An aspartate on a helix near the start of the target chain lies in the middle of this site, with isoleucine and leucine side chains nearby. The target is a LexA repressor DNA-binding domain-containing protein from Bacillus sp. FJAT-26390, and the binder is a nanobody. None of these designs has been made or tested, so structures and binding outcomes alike are computed.

Target sequence: MDVIKRQDQILDFITSFISSNQHPPTVQQITDAVGLQSKSTTHGHLVRLKEKGILDWDYGDARTLRLVEDQVSE

Starting nanobody: QVQLVESGGGLVRTGGSLRLSCAASGSLSRNKLWKWYRQAPGLQREWIATIVNGRYVLYASSVEGRFTGSRENEETVYLYLNNLEPEDTAVYYCEVRDAARGQSYWGQGTQVTVSS

Folding the sequences together gives this model.
Amino acid sequence: MDVIKRQDQILDFITSFISSNQHPPTVQQITDAVGLQSKSTTHGHLVRLKEKGILDWDYGDARTLRLVEDQVSE
Amino acid sequence: QVQLVESGGGLVRTGGSLRLSCAASGSLSRNKLWKWYRQAPGLQREWIATIVNGRYVLYASSVEGRFTGSRENEETVYLYLNNLEPEDTAVYYCEVRDAARGQSYWGQGTQVTVSS
Repeated sequence: MDVIKRQDQILDFITSFISSNQHPPTVQQITDAVGLQSKSTTHGHLVRLKEKGILDWDYGDARTLRLVEDQVSE
Repeated sequence: QVQLVESGGGLVRTGGSLRLSCAASGSLSRNKLWKWYRQAPGLQREWIATIVNGRYVLYASSVEGRFTGSRENEETVYLYLNNLEPEDTAVYYCEVRDAARGQSYWGQGTQVTVSS
């Protein structure tokens, strides 16, 4: 599985979960949903998505996981 | 019920550019995922880009740096195809996922043909 495609799958799940539940999923829920073998691997993808400016969260508080809103300006 | 219409495909020479659009008709929830795919003859459909909350956030490695996108408005997104090569010949599709409704909507596709 391409790493970028895996990150797309994670985004799909997070977006759907937040929309349905009004709170973010846990790292374990993400891990299970996309078929990864460990939370450590999942967390690595989440960090990559945060570095890309797609996701954010407060340090040490996974309950604050959120999608970064787009500020369209030019 | 939501319908998507892709447009902007056509015949272009190698090195050329095209602008594709995906327009939704009907009502969508505000927080939606848009995706672009393409399918060349005899191949499986390939994911190429994802848009979250109106922003193009991921591009497949095969198109990164050559394809870029922008949002026109809440119901329309564009995909700019630059430096096109014959291997980019495919039908291009958009998908909108309405996560609040648990629904996925697809367009009919727009043909892109790149001649040498």

That aspartate is the target's D8. Numbering runs sequentially along each chain, without an antibody numbering scheme. Each variant is built on and compared with the baseline, the best design so far.

## L58V

The binder's L58, in CDR2, rests against the target's I4, D8 and I54. What happens with the shorter side chain of L58V?

Prediction: Binding is expected to suffer greatly, and no reliable pose emerges. Valine probably cannot span the gap between the target's isoleucines.

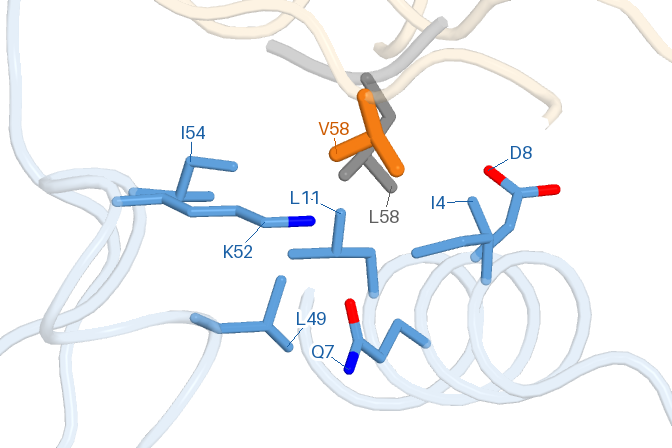
L58V near target I4, D8 and I54, with the old side chain gray, the new one orange and target residues blue. Dashes in these pictures mark polar contacts in a single prediction; the text follows the consensus of the predictions, so the two can differ.

## L58D

How does L58D fare, putting a carboxylate where the binder's leucine meets target I4, D8 and I54?

Prediction: The predicted loss is large, with no dependable placement of the nanobody. A negative charge is likely ill-suited both to the hydrophobic neighbors and to D8.

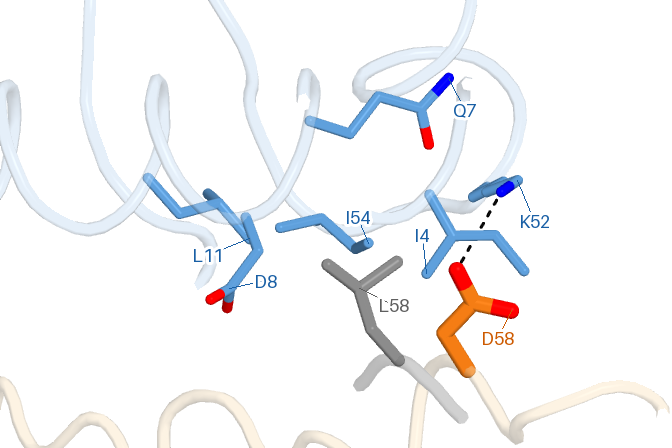
L58D with target I4, D8 and I54.

## T50N

The binder's T50, also in CDR2, hydrogen-bonds to target D8. What does T50N do to binding?

Prediction: It is predicted to impair binding severely, leaving the pose uncertain. Asparagine can donate a hydrogen bond too, but its longer, planar amide may not fit where the hydroxyl does.

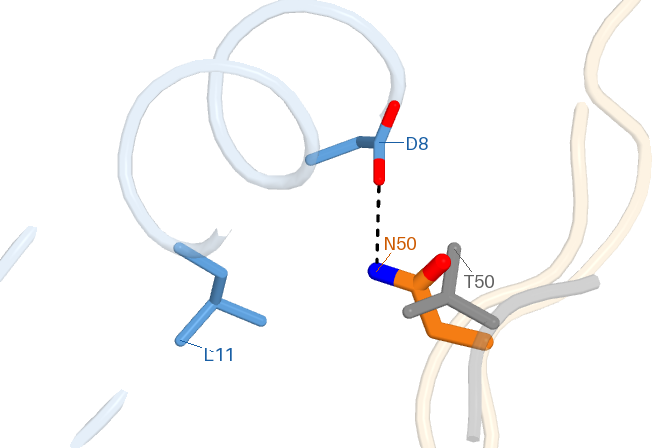
T50N with target D8 and L11.

## L58I

L58I swaps the binder's leucine, lying against target I4, D8 and I54, for its isomer. Does the branching matter?

Prediction: This variant is predicted to bind more weakly, again without a trustworthy pose. Since size and hydrophobicity are preserved, leucine's particular shape seems to count.

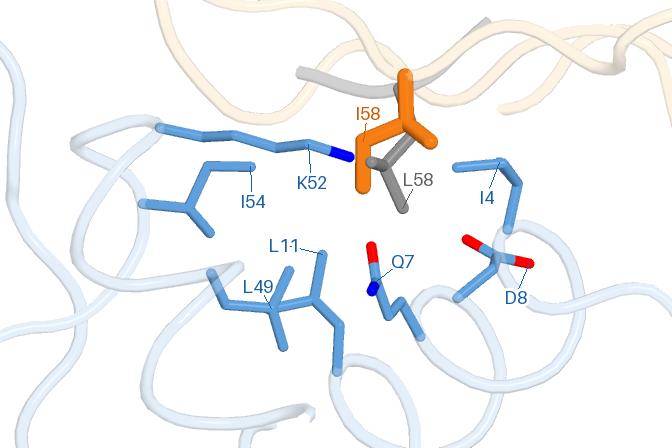
L58I among target I4, Q7, D8 and I54.

## T50V

T50V keeps the shape of the binder threonine that bonds to target D8, but trades its hydroxyl for a methyl. What follows?

Prediction: A large loss is predicted, and the model finds no convincing complex. Valine's side chain cannot hydrogen-bond, which probably leaves the D8 carboxylate short of a partner.

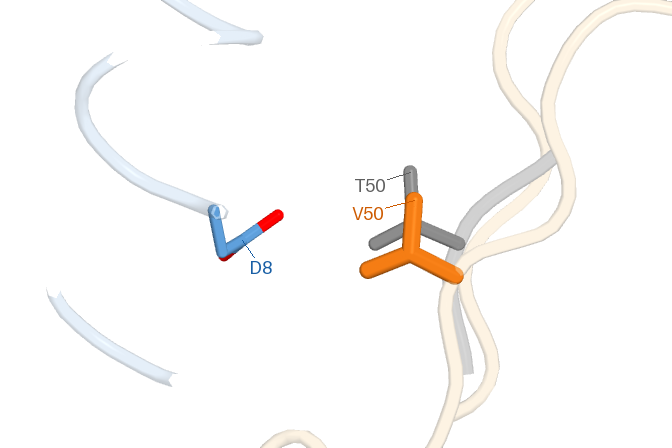
T50V beside target D8.

## Y59R

The binder's Y59, in CDR2, only grazes target I4. What is the effect of the positive charge in Y59R?

Prediction: The replacement is predicted to be neutral. Arginine is just as marginal to I4, suggesting a peripheral position, although binder S61 gains a hydrogen bond to target D2. Y59 stays.

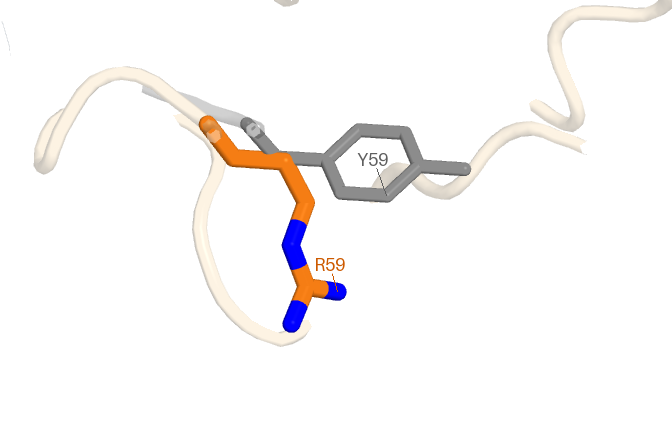
Y59R, with no target residue close enough to be drawn.

## A99F

In CDR3, the binder's A99 makes only glancing contact with target S16, S19 and S20. How does the aromatic ring of A99F change things?

Prediction: It is expected to help, and this variant becomes the baseline. F99 lies against target T15 and S16, plausibly covering helix surface that alanine leaves open. Elsewhere, binder L58 reaches target L49, and binder S61 hydrogen-bonds to target D2.

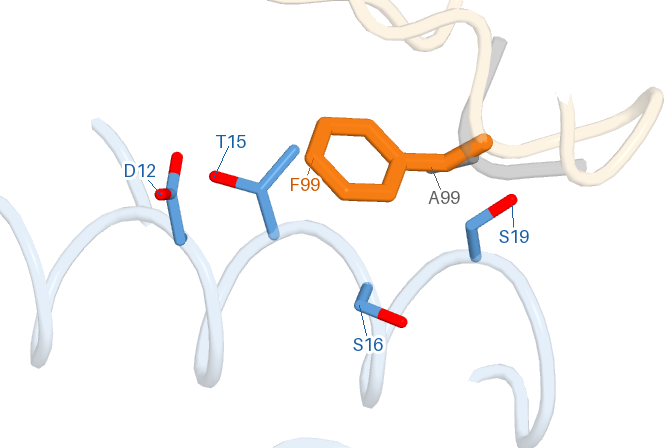
A99F with target D12, T15, S16 and S19.

## N31I, T50G, L58I and F99R

In the baseline, binder N31 in CDR1 brushes target S19, T50 bonds to D8, and F99 covers T15 and S16. Binder L58 nestles among target I4, Q7, D8, L49, K52 and I54. What comes of combining N31I, T50G, L58I and F99R?

Prediction: The combination is predicted to be strongly deleterious and yields no reliable pose. The blame cannot be apportioned, though L58I is expected to hurt on its own and glycine lacks the hydroxyl that bonds to D8.

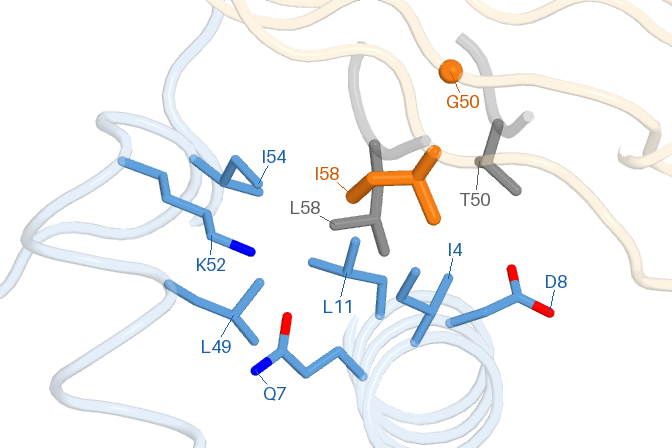
L58I and T50G with target I4, D8, L11 and I54.

## T50I

What if T50I puts a larger, nonpolar side chain in place of the binder's hydrogen bond to target D8?

Prediction: Much weaker binding is predicted, with the pose unresolved. Taken with asparagine and valine, this suggests that the position needs both compactness and a hydroxyl.

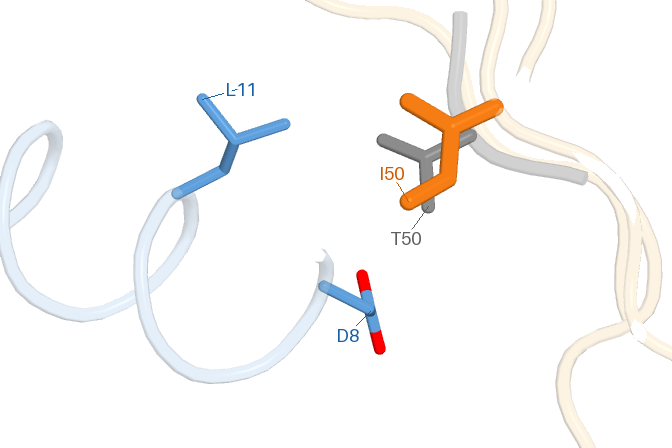
T50I next to target D8 and L11.

## F99W

The binder's F99 sits on target T15 and S16. How does the larger ring system of F99W compare?

Prediction: Tryptophan is predicted to impair binding, so F99 remains. W99 keeps the T15 contact but loses S16, perhaps because the indole cannot settle as closely against the helix.

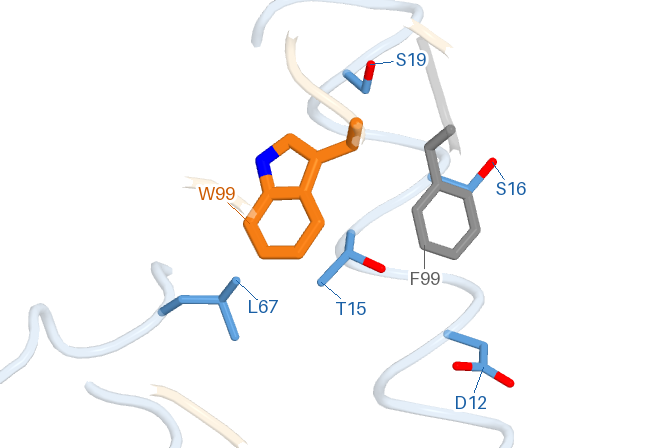
F99W with target D12, T15, S16 and S19.

## L33I, T50P, G54R and L58R

Binder L33, in CDR1, contacts target L11, D12 and T15, while binder G54, in CDR2, skims target D70. Binder T50 bonds to target D8, and binder L58 fills the patch around target I4 and I54. What do L33I, T50P, G54R and L58R do together?

Prediction: They are expected to hurt badly, and no credible pose is found. No replacement is isolated here, but proline removes the hydroxyl and arginine brings charge to a largely hydrophobic patch, either of which could contribute.

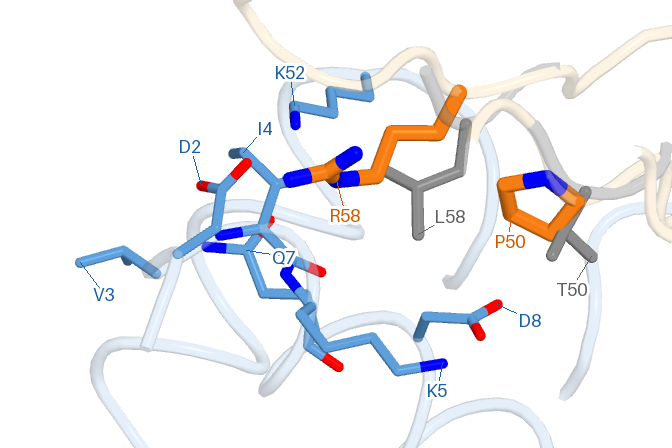
L58R and T50P, laid onto the earlier design's pose, with target I4, Q7, D8 and K52.

## Y56F

The binder's Y56, in CDR2, leans on G53 in a target loop. What does removing its hydroxyl with Y56F do?

Prediction: Predicted binding is essentially unchanged, and the baseline stands. F56 touches target I54 and V68 as well as G53, so additional contacts need not bring a gain.

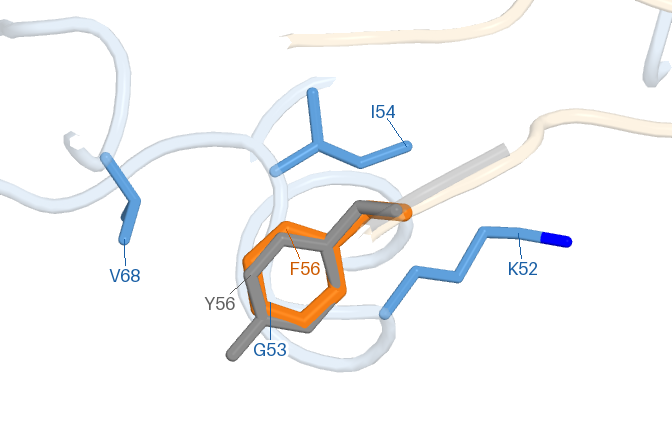
Y56F with target G53, I54 and V68.

## L33W

How does the target respond to L33W, which enlarges the binder residue lying on its L11, D12 and T15?

Prediction: A loss is predicted. W33 retains target L11 and T15 and reaches L67, but gives up D12. Binder V52 also loses target I54, and binder L58 loses target Q7 and L49, suggesting that the bulky ring nudges CDR2 out of place.

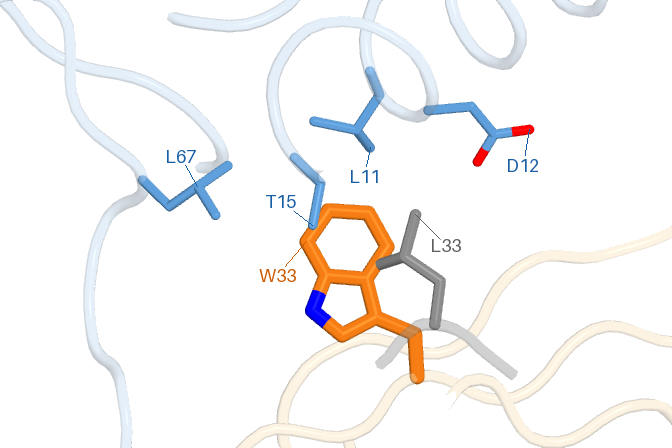
L33W with target L11, D12, T15 and L67.

## N31Y

The binder's N31 scarcely reaches target S19. What does a tyrosine do there, in N31Y?

Prediction: Neither gain nor loss is predicted, so N31 is kept. Y31 finds no stable contact, and changes elsewhere may cancel out. Binder L33 loses target L11 and T15, binder V52 shifts from target I54 to L11, and binder R55 and V57 engage the target's G53 backbone and I54, respectively.

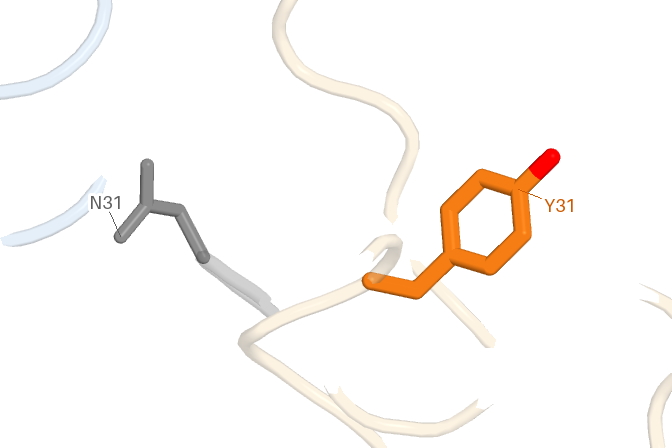
N31Y, with the old binder laid onto the new pose and no target residue close enough to be drawn.

## Y56K

Y56K puts a flexible, positive side chain in place of the binder ring resting on target G53. What is the result?

Prediction: This variant is predicted to bind more tightly and becomes the baseline. K56 likewise rests on G53, so the contacts do not explain the gain.

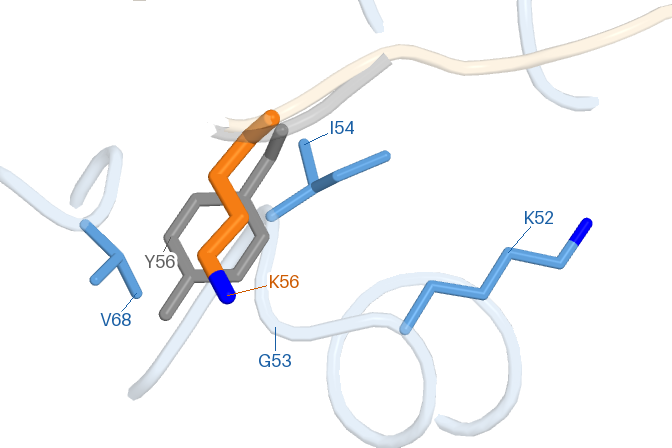
Y56K with target K52, G53, I54 and V68.

## N31Y, G54S, K56N and Y59L

Binder N31 now lies against target S19, and binder K56 against target G53. Binder G54 and Y59 just brush target D70 and I4, respectively. How do N31Y, G54S, K56N and Y59L fare together?

Prediction: The set is predicted to be beneficial and is carried forward. Y31 contacts target I18 and S19 and hydrogen-bonds to Q22. S54 bonds to target D70 through both backbone and side chain, while N56 stays against target G53 and bonds to its backbone. L59 remains peripheral, and binder S61 loses a hydrogen bond to target D2.

The new polar contacts may account for the gain, but no single replacement can take the credit. N31Y alone is predicted to be neutral on an earlier baseline.

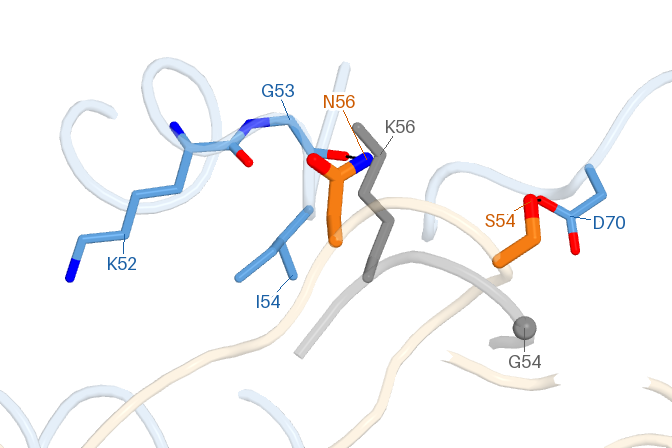
K56N and G54S with target G53, I54 and D70.

## What the target asks of a binder

The best design overall carries N31Y, G54S, Y56N, Y59L and A99F relative to the start. It is predicted to bind far more tightly, with a confidently modelled interface.

Final nanobody: QVQLVESGGGLVRTGGSLRLSCAASGSLSRYKLWKWYRQAPGLQREWIATIVNSRNVLLASSVEGRFTGSRENEETVYLYLNNLEPEDTAVYYCEVRDFARGQSYWGQGTQVTVSS

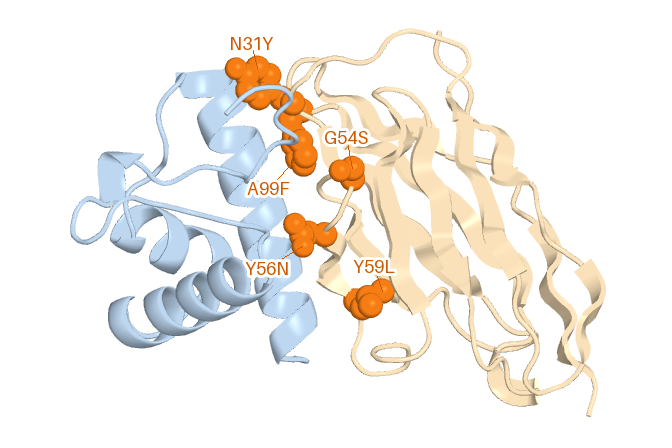
The whole final complex, with the target pale blue, the binder pale orange and side chains that differ from the start as orange spheres.

The predictions favor a binder that satisfies the target's helical aspartates and fits the hydrophobic surface beside them. Binder T50 and framework W47 hydrogen-bond to target D8, binder K35 forms salt bridges with D8 and D12, and binder R97 pairs with D12. Of these, only T50 is varied, and its compact, hydroxyl-bearing side chain is preferred to every alternative tried.

For packing, the predictions favor leucine at binder position 58, among target I4, L49 and I54. Along the target helix, they favor leucine over tryptophan at binder position 33, and phenylalanine over alanine or tryptophan at 99.

The edges appear more tolerant, especially binder position 59. Binder Y31, S54 and N56 supply hydrogen bonds to target Q22, D70 and G53, though their predicted benefit is shown only as a group with L59. The predictions argue against replacing binder T50, against shortening, rebranching or charging L58, and against tryptophan at 33 or 99.